A tyrosine next to a proline, on a helix flanked by histidine-bearing loops, marks this site on a phage tail assembly chaperone from Gammaproteobacteria. The binder is a helical minibinder of 63 residues. The structures and binding effects described here, however plausible, are computed rather than measured.

Target sequence: MAASFKIGVASVTKTIDIHRPGMEPEQFTAEIRVRSLDDQEALDKKLKAAETHNTKHVREDLLALGGIVGADDKPAESSKELLDAVYKDPYAHVALCKAWGEVQRGVSEHVAKN

Starting binder: SETIEERNSRLFAMAVAILKDDLGIKLDEDEKAEIKEGIKGRYTDNVIDVAELILDYIDKNLN

In silico complex, binder last:
Amino acid sequence: MAASFKIGVASVTKTIDIHRPGMEPEQFTAEIRVRSLDDQEALDKKLKAAETHNTKHVREDLLALGGIVGADDKPAESSKELLDAVYKDPYAHVALCKAWGEVQRGVSEHVAKN
Amino acid sequence: SETIEERNSRLFAMAVAILKDDLGIKLDEDEKAEIKEGIKGRYTDNVIDVAELILDYIDKNLN
């Protein structure tokens, strides 16, 4: 019986900084999947072909969150429900989309210099 | 070939759509016009930057 060869998913953990007007800065961490150059190219074609723009690809690449405290002031577990809730927060949403772009752009700039 | 003004209008519309579709933030035509004027001159070529400009404007001026 032959063992299956398995390639792990490349990811980067980014610190996410949020500044809501009138509030102290907030931080959490997000583990973000790094797309291969081929995957990024395929995504770019898909996005150019789309009639509407959305950020589903960013949500898909969010693997885990850390450093988040729930409404009960206890550490929140990284779950699909937590990721969905955080992604719906307007400031977290924008910060995560920016972090995603930084992760993918760093790979693209380094390897596939345009 | 798209002018800078045409690009900025497209990015604004895309950013508004992202805020609406992904976050449920709805803006009427008067609000869109006010925000568009308020962020004039601050555009980048990144639609997410534009979405952030819109959010910041809403928080500081419309809430």
């Amino acid at each position: 019986m032959a063992a299956s060869f398995k390639i792990g998913v490349a990811s980067v953990t980014k610190t996410i900084d949020i500044h809501r007007p009138g509030m102290e800065p907030e931080q959490f961490t997000a583990e973000i999947r790094v797309r291969s150059l081929d995957d990024q190219e395929a995504l770019d074609k898909k996005l150019k072909a789309a009639e509407t723009h959305n950020t589903k690809h960013v949500r898909e690449d969010l693997l885990a969150l850390g450093g988040i405290v729930g409404a009960d002031d206890k550490p929140a577990e990284s779950s699909k429900e937590l990721l969905d809730a955080v992604y719906k927060d307007p400031y977290a949403h924008v910060a995560l989309c920016k972090a995603w772009g930084e992760v993918q752009r760093g790979v693209s700039e380094h390897v596939a210099k345009n | 070939s798209e002018t800078i003004e045409e690009r900025n209008s497209r990015l604004f519309a895309m950013a508004v759509a992202i805020l609406k579709d992904d976050l449920g933030i709805k803006l009427d035509e008067d609000e869109k016009a006010e925000i568009k004027e308020g962020i004039k001159g601050r555009y980048t070529d990144n639609v997410i930057d534009v979405a952030e400009l819109i959010l910041d404007y809403i928080d500081k001026n419309l809430n």

At the start, the binder's first helix meets target H53, T55, K88, P90 and H93. Its third helix lies along target P90, Y91, V94, C97 and K98 and reaches P21. Each candidate is compared with the working design, the best one so far.

L23F, checked in silico, looks like a large downgrade. Binder L23, in the first helix, rests against target K88, P90 and H93, and with phenylalanine there the binder cannot be placed reliably. The ring may be too bulky for this spot.

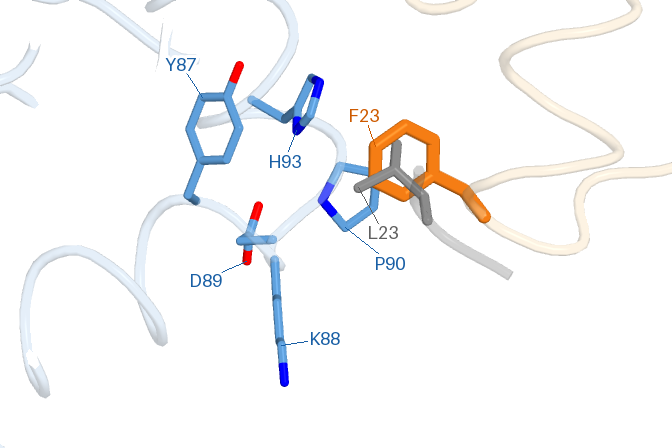
L23F near target K88, P90 and H93, with the old side chain in gray, the new one in orange and target residues in blue. These views use one predicted model apiece and draw its polar contacts as dashes; a bond that most other predictions lack is treated as absent in the text.

What D22I does, in the model, is reduce binding sharply. Binder D22, also in the first helix, hydrogen-bonds to the backbone and side chain of target T55 and touches H93. An isoleucine side chain cannot make those bonds, which may be why no dependable complex emerges.

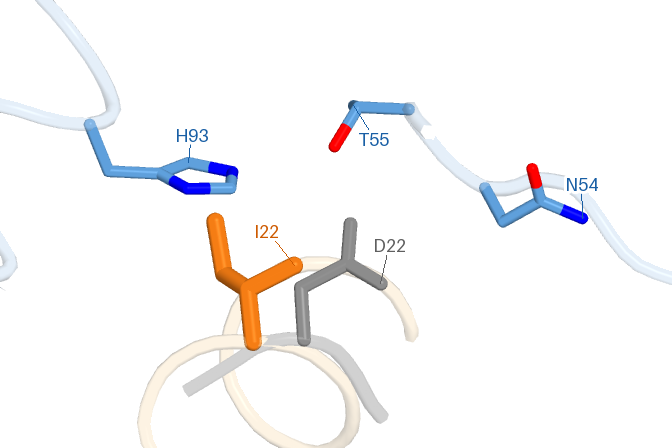
D22I laid onto the earlier design's pose, beside target N54, T55 and H93.

I48V, in the binder's third helix, weakens predicted binding. I48 sits against target V94 and C97, whereas the valine variant has no clear placement. One carbon shorter, valine probably covers this nonpolar patch less well.

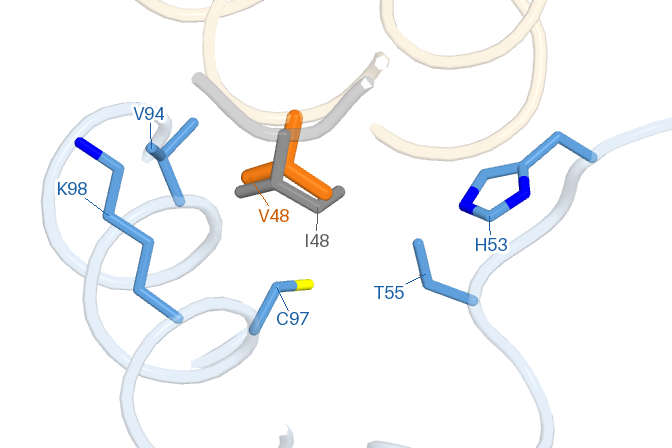
I48V with target V94, C97 and K98, along with H53 and T55.

With D22L, binding drops steeply, per the model. Leucine resembles aspartate in shape but offers target T55 no polar atoms, and the binding mode is again uncertain. Together with D22I, this suggests that the position needs hydrogen bonding.

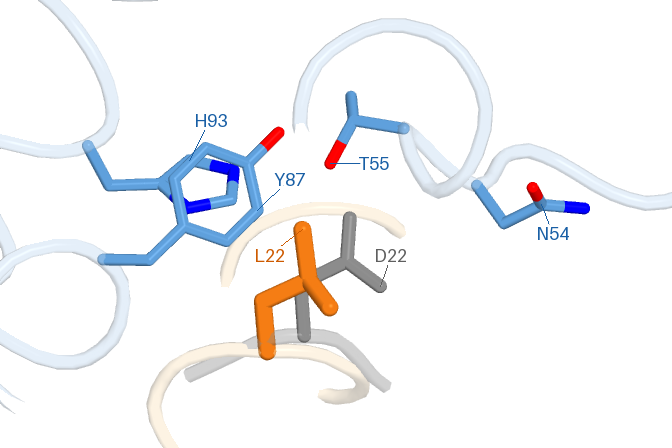
D22L among target N54, T55, Y87 and H93.

L55P is expected to weaken binding greatly. Binder L55 lies against target P90 and V94, and the proline variant yields no trustworthy arrangement. Proline shortens the side chain and removes a backbone hydrogen-bond donor, so it may disturb both the contact and the third helix.

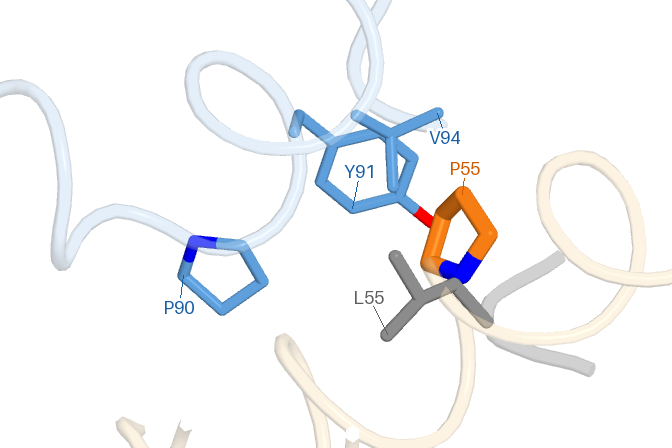
L55P laid onto the earlier design's pose, facing target P90, Y91 and V94.

Versus the working design, the I18V variant is predicted to be the weaker binder. I18, in the first helix, contacts target H53 and T55. With valine the model settles on no firm position, perhaps because the smaller side chain supports that target loop less well.

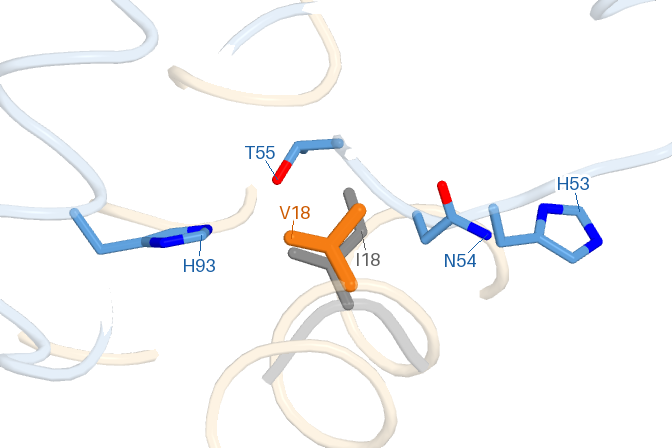
I18V near target H53, N54, T55 and H93.

Checked computationally, L23Q looks like a downgrade. A polar amide replaces the leucine that meets target K88, P90 and H93, and the docking becomes uncertain. The penalty is milder than for phenylalanine, and the pair suggests a preference for a medium-sized nonpolar residue. The starting binder remains the working design.

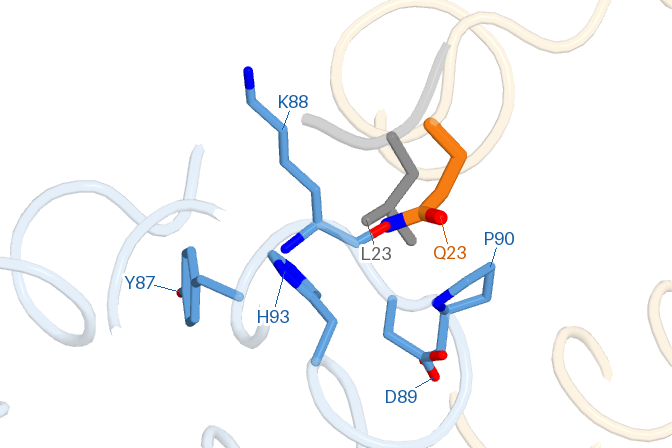
L23Q laid onto the earlier design's pose, near target K88, P90 and H93.

What D56Q does is boost predicted binding. In the third helix, binder D56 only grazes target P21 and Y91, and Q56 only grazes Y91, so the contacts do not explain the gain. Removing a charge between binder E52 and D59 might ease repulsion along the helix. D56Q is carried forward.

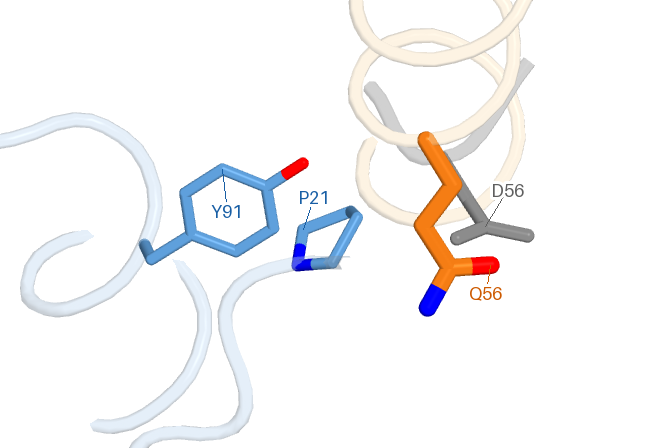
D56Q beside target P21 and Y91.

D22N, in the binder's first helix, strengthens modelled binding greatly. Asparagine keeps the hydrogen bonds to target T55 and the contact with N54, gives up H93, and adds a hydrogen bond to the backbone of H53. Its amide can donate to a backbone carbonyl, which the aspartate, isoleucine and leucine side chains cannot, and this plausibly explains the gain. Elsewhere, binder L55 gains packing and a backbone hydrogen bond with target Y91, and binder Q56 reaches target P21. D22N joins the working design.

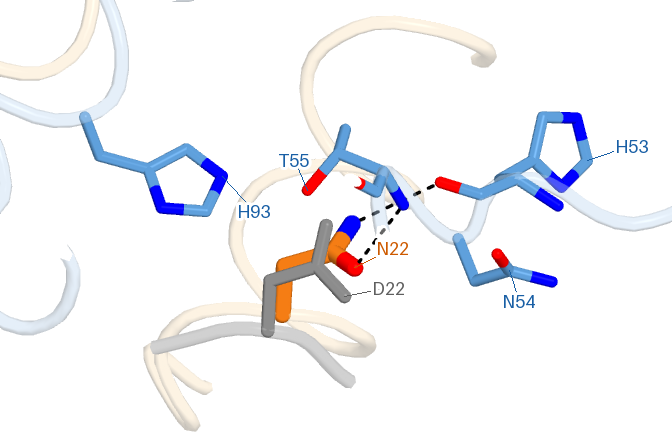
D22N with target H53, N54, T55 and H93.

With I48F, binding rises, per the model. Phenylalanine meets target V94, C97 and K98, just as isoleucine does in the working design. It probably covers them more fully, matching the order of valine, isoleucine and phenylalanine at this position. Binder N46 and A51 gain contacts with target K98 and V94 respectively, while binder E52 leaves V94. I48F is kept.

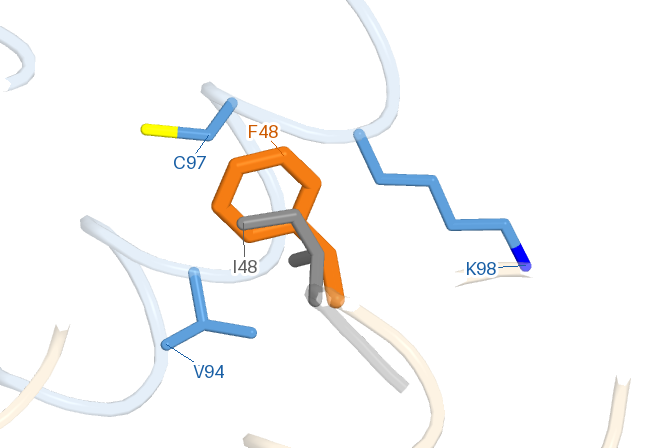
I48F against target V94, C97 and K98.

I25F is expected to leave binding about as it is. I25, in a binder loop, only brushes target P90. Phenylalanine makes fuller contact with that proline but brings no evident benefit, so the substitution is not kept.

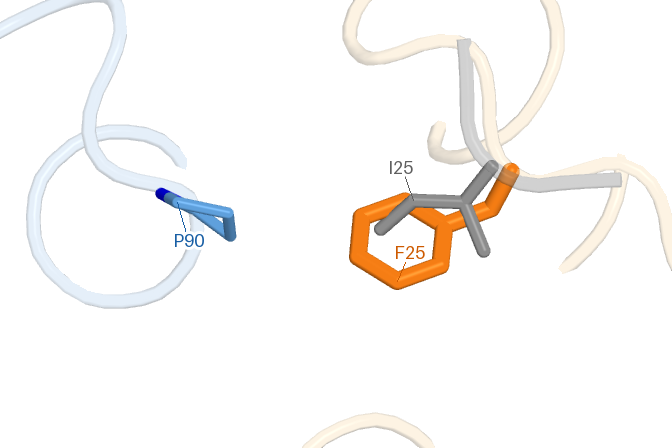
I25F next to target P90.

Against the working design, the I25L variant is predicted to bind about equally well. Leucine has no lasting contact with the target, even at P90. Since neither more nor less contact matters, this position seems peripheral, and I25 stays.

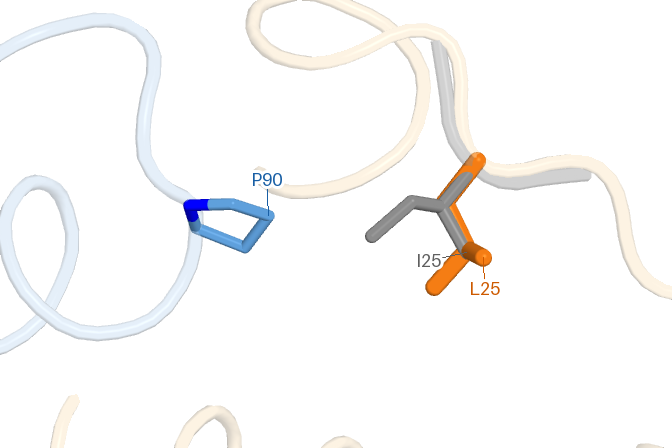
I25L shown with target P90.

In silico, Q56L looks like a major downgrade. In the working design as it now stands, binder Q56 hydrogen-bonds to the backbone of target H19, rests on P21 and Y91, and bonds to Y91 through its own backbone. With leucine the binder adopts a different pose, in which L56 merely skims target H53. Losing the amide may remove a link that helps orient the binder. Q56 stays.

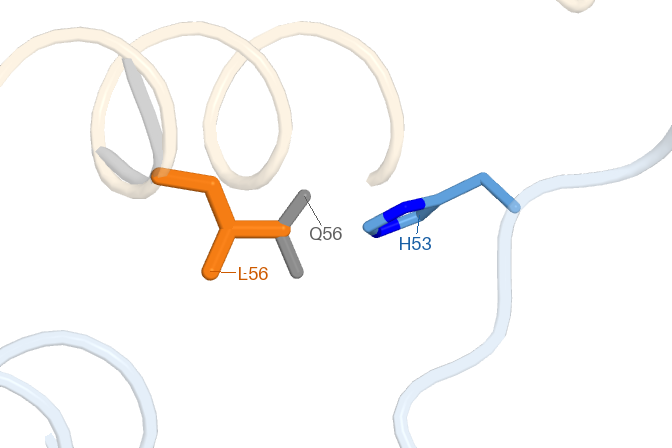
Q56L with the old binder laid onto the new pose, near target H53.

What A17S does, basically, is leave computed binding as it was. Alanine and serine at this first-helix position both touch target H53, and the hydroxyl adds no hydrogen bond to the target. The working design keeps alanine.

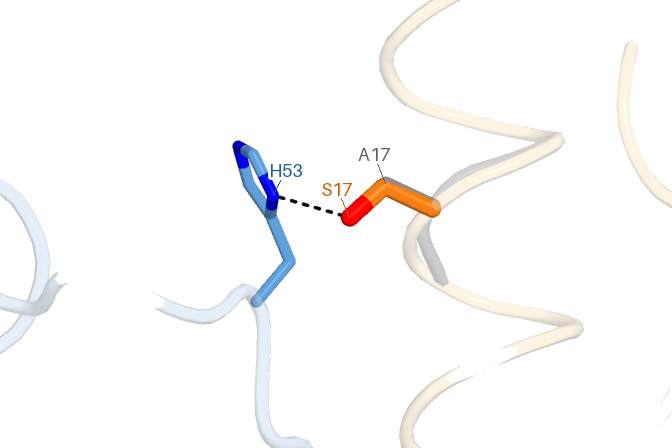
A17S beside target H53.

A17K, at the same binder position, leaves predicted binding essentially unchanged. Lysine also lies against target H53 and forms no salt bridge. Tolerance of such a long, charged side chain suggests that the position opens toward solvent. It is not carried forward.

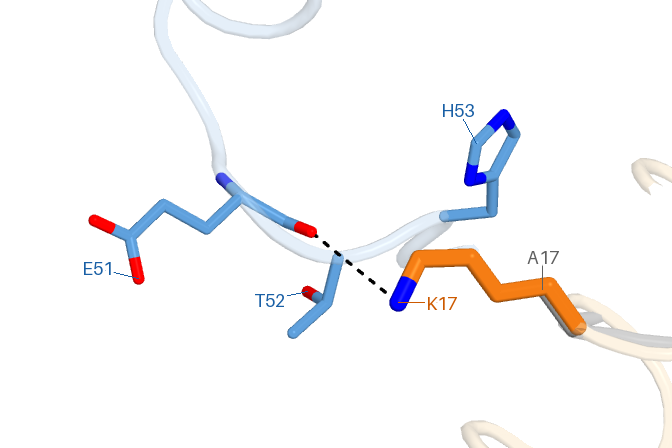
A17K near target E51, T52 and H53.

With L55P, now made in the working design carrying D22N+I48F+Q56 in place of the starting residues, binding drops, per the model. This time the complex holds together, and proline retains leucine's contacts with target P90 and Y91, including the backbone hydrogen bond. The losses lie elsewhere: binder D21 and Q56 lose their hydrogen bonds to the backbones of target H53 and H19 respectively, and binder N46 leaves target K98. Binder L23 does gain a contact with target K88. A strained third helix may shift the wider interface, and leucine stays.

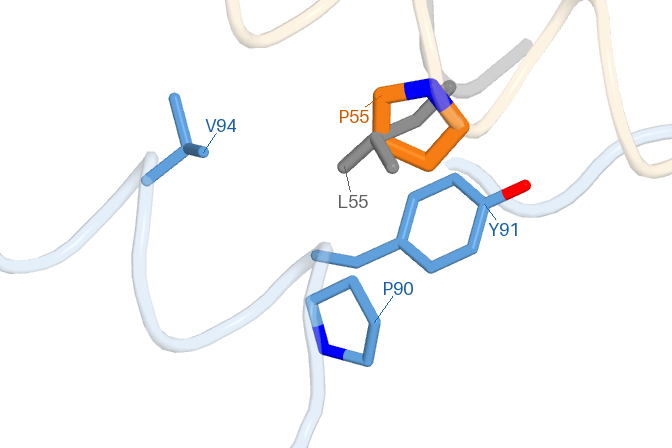
L55P with target P90, Y91 and V94.

The best design overall is D22N+I48F+D56Q, which is predicted to bind far better than the start and has a confidently modelled interface.

Final binder: SETIEERNSRLFAMAVAILKDNLGIKLDEDEKAEIKEGIKGRYTDNVFDVAELILQYIDKNLN

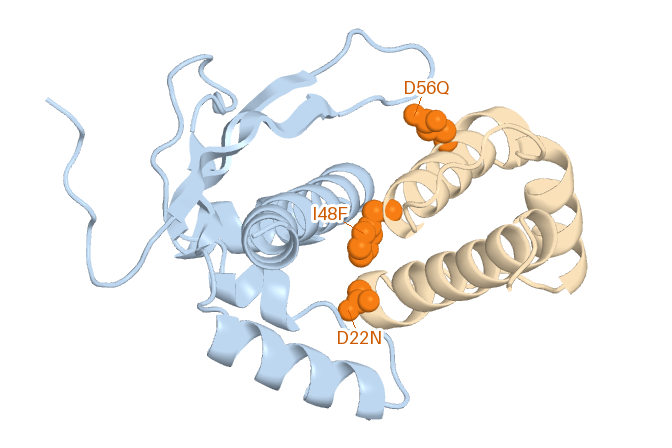
The whole final complex, with the target in pale blue, the binder in pale orange and the side chains that differ from the start as orange spheres.

The predictions favor a binder that offers neutral amides to the target's loops and nonpolar side chains to its helical surface. Binder position 22 does best with asparagine, which hydrogen-bonds to target H53 and T55, and position 56 with glutamine, which reaches target H19, P21 and Y91. Position 48 favors a large hydrophobic residue, phenylalanine among those tried, over target V94, C97 and K98. Leucine suits binder positions 23 and 55, both next to target P90. The final model also pairs binder D21 with the backbone of target H53, binder D49 with target K98 and binder D59 with target Y91, though no candidate tests these aspartates.

The predictions disfavor aliphatic residues at binder positions 22 and 56, shortening to valine at 18 or 48, phenylalanine or glutamine at 23, and proline at 55. Positions 17 and 25 accept the substitutions tried with little expected change in binding.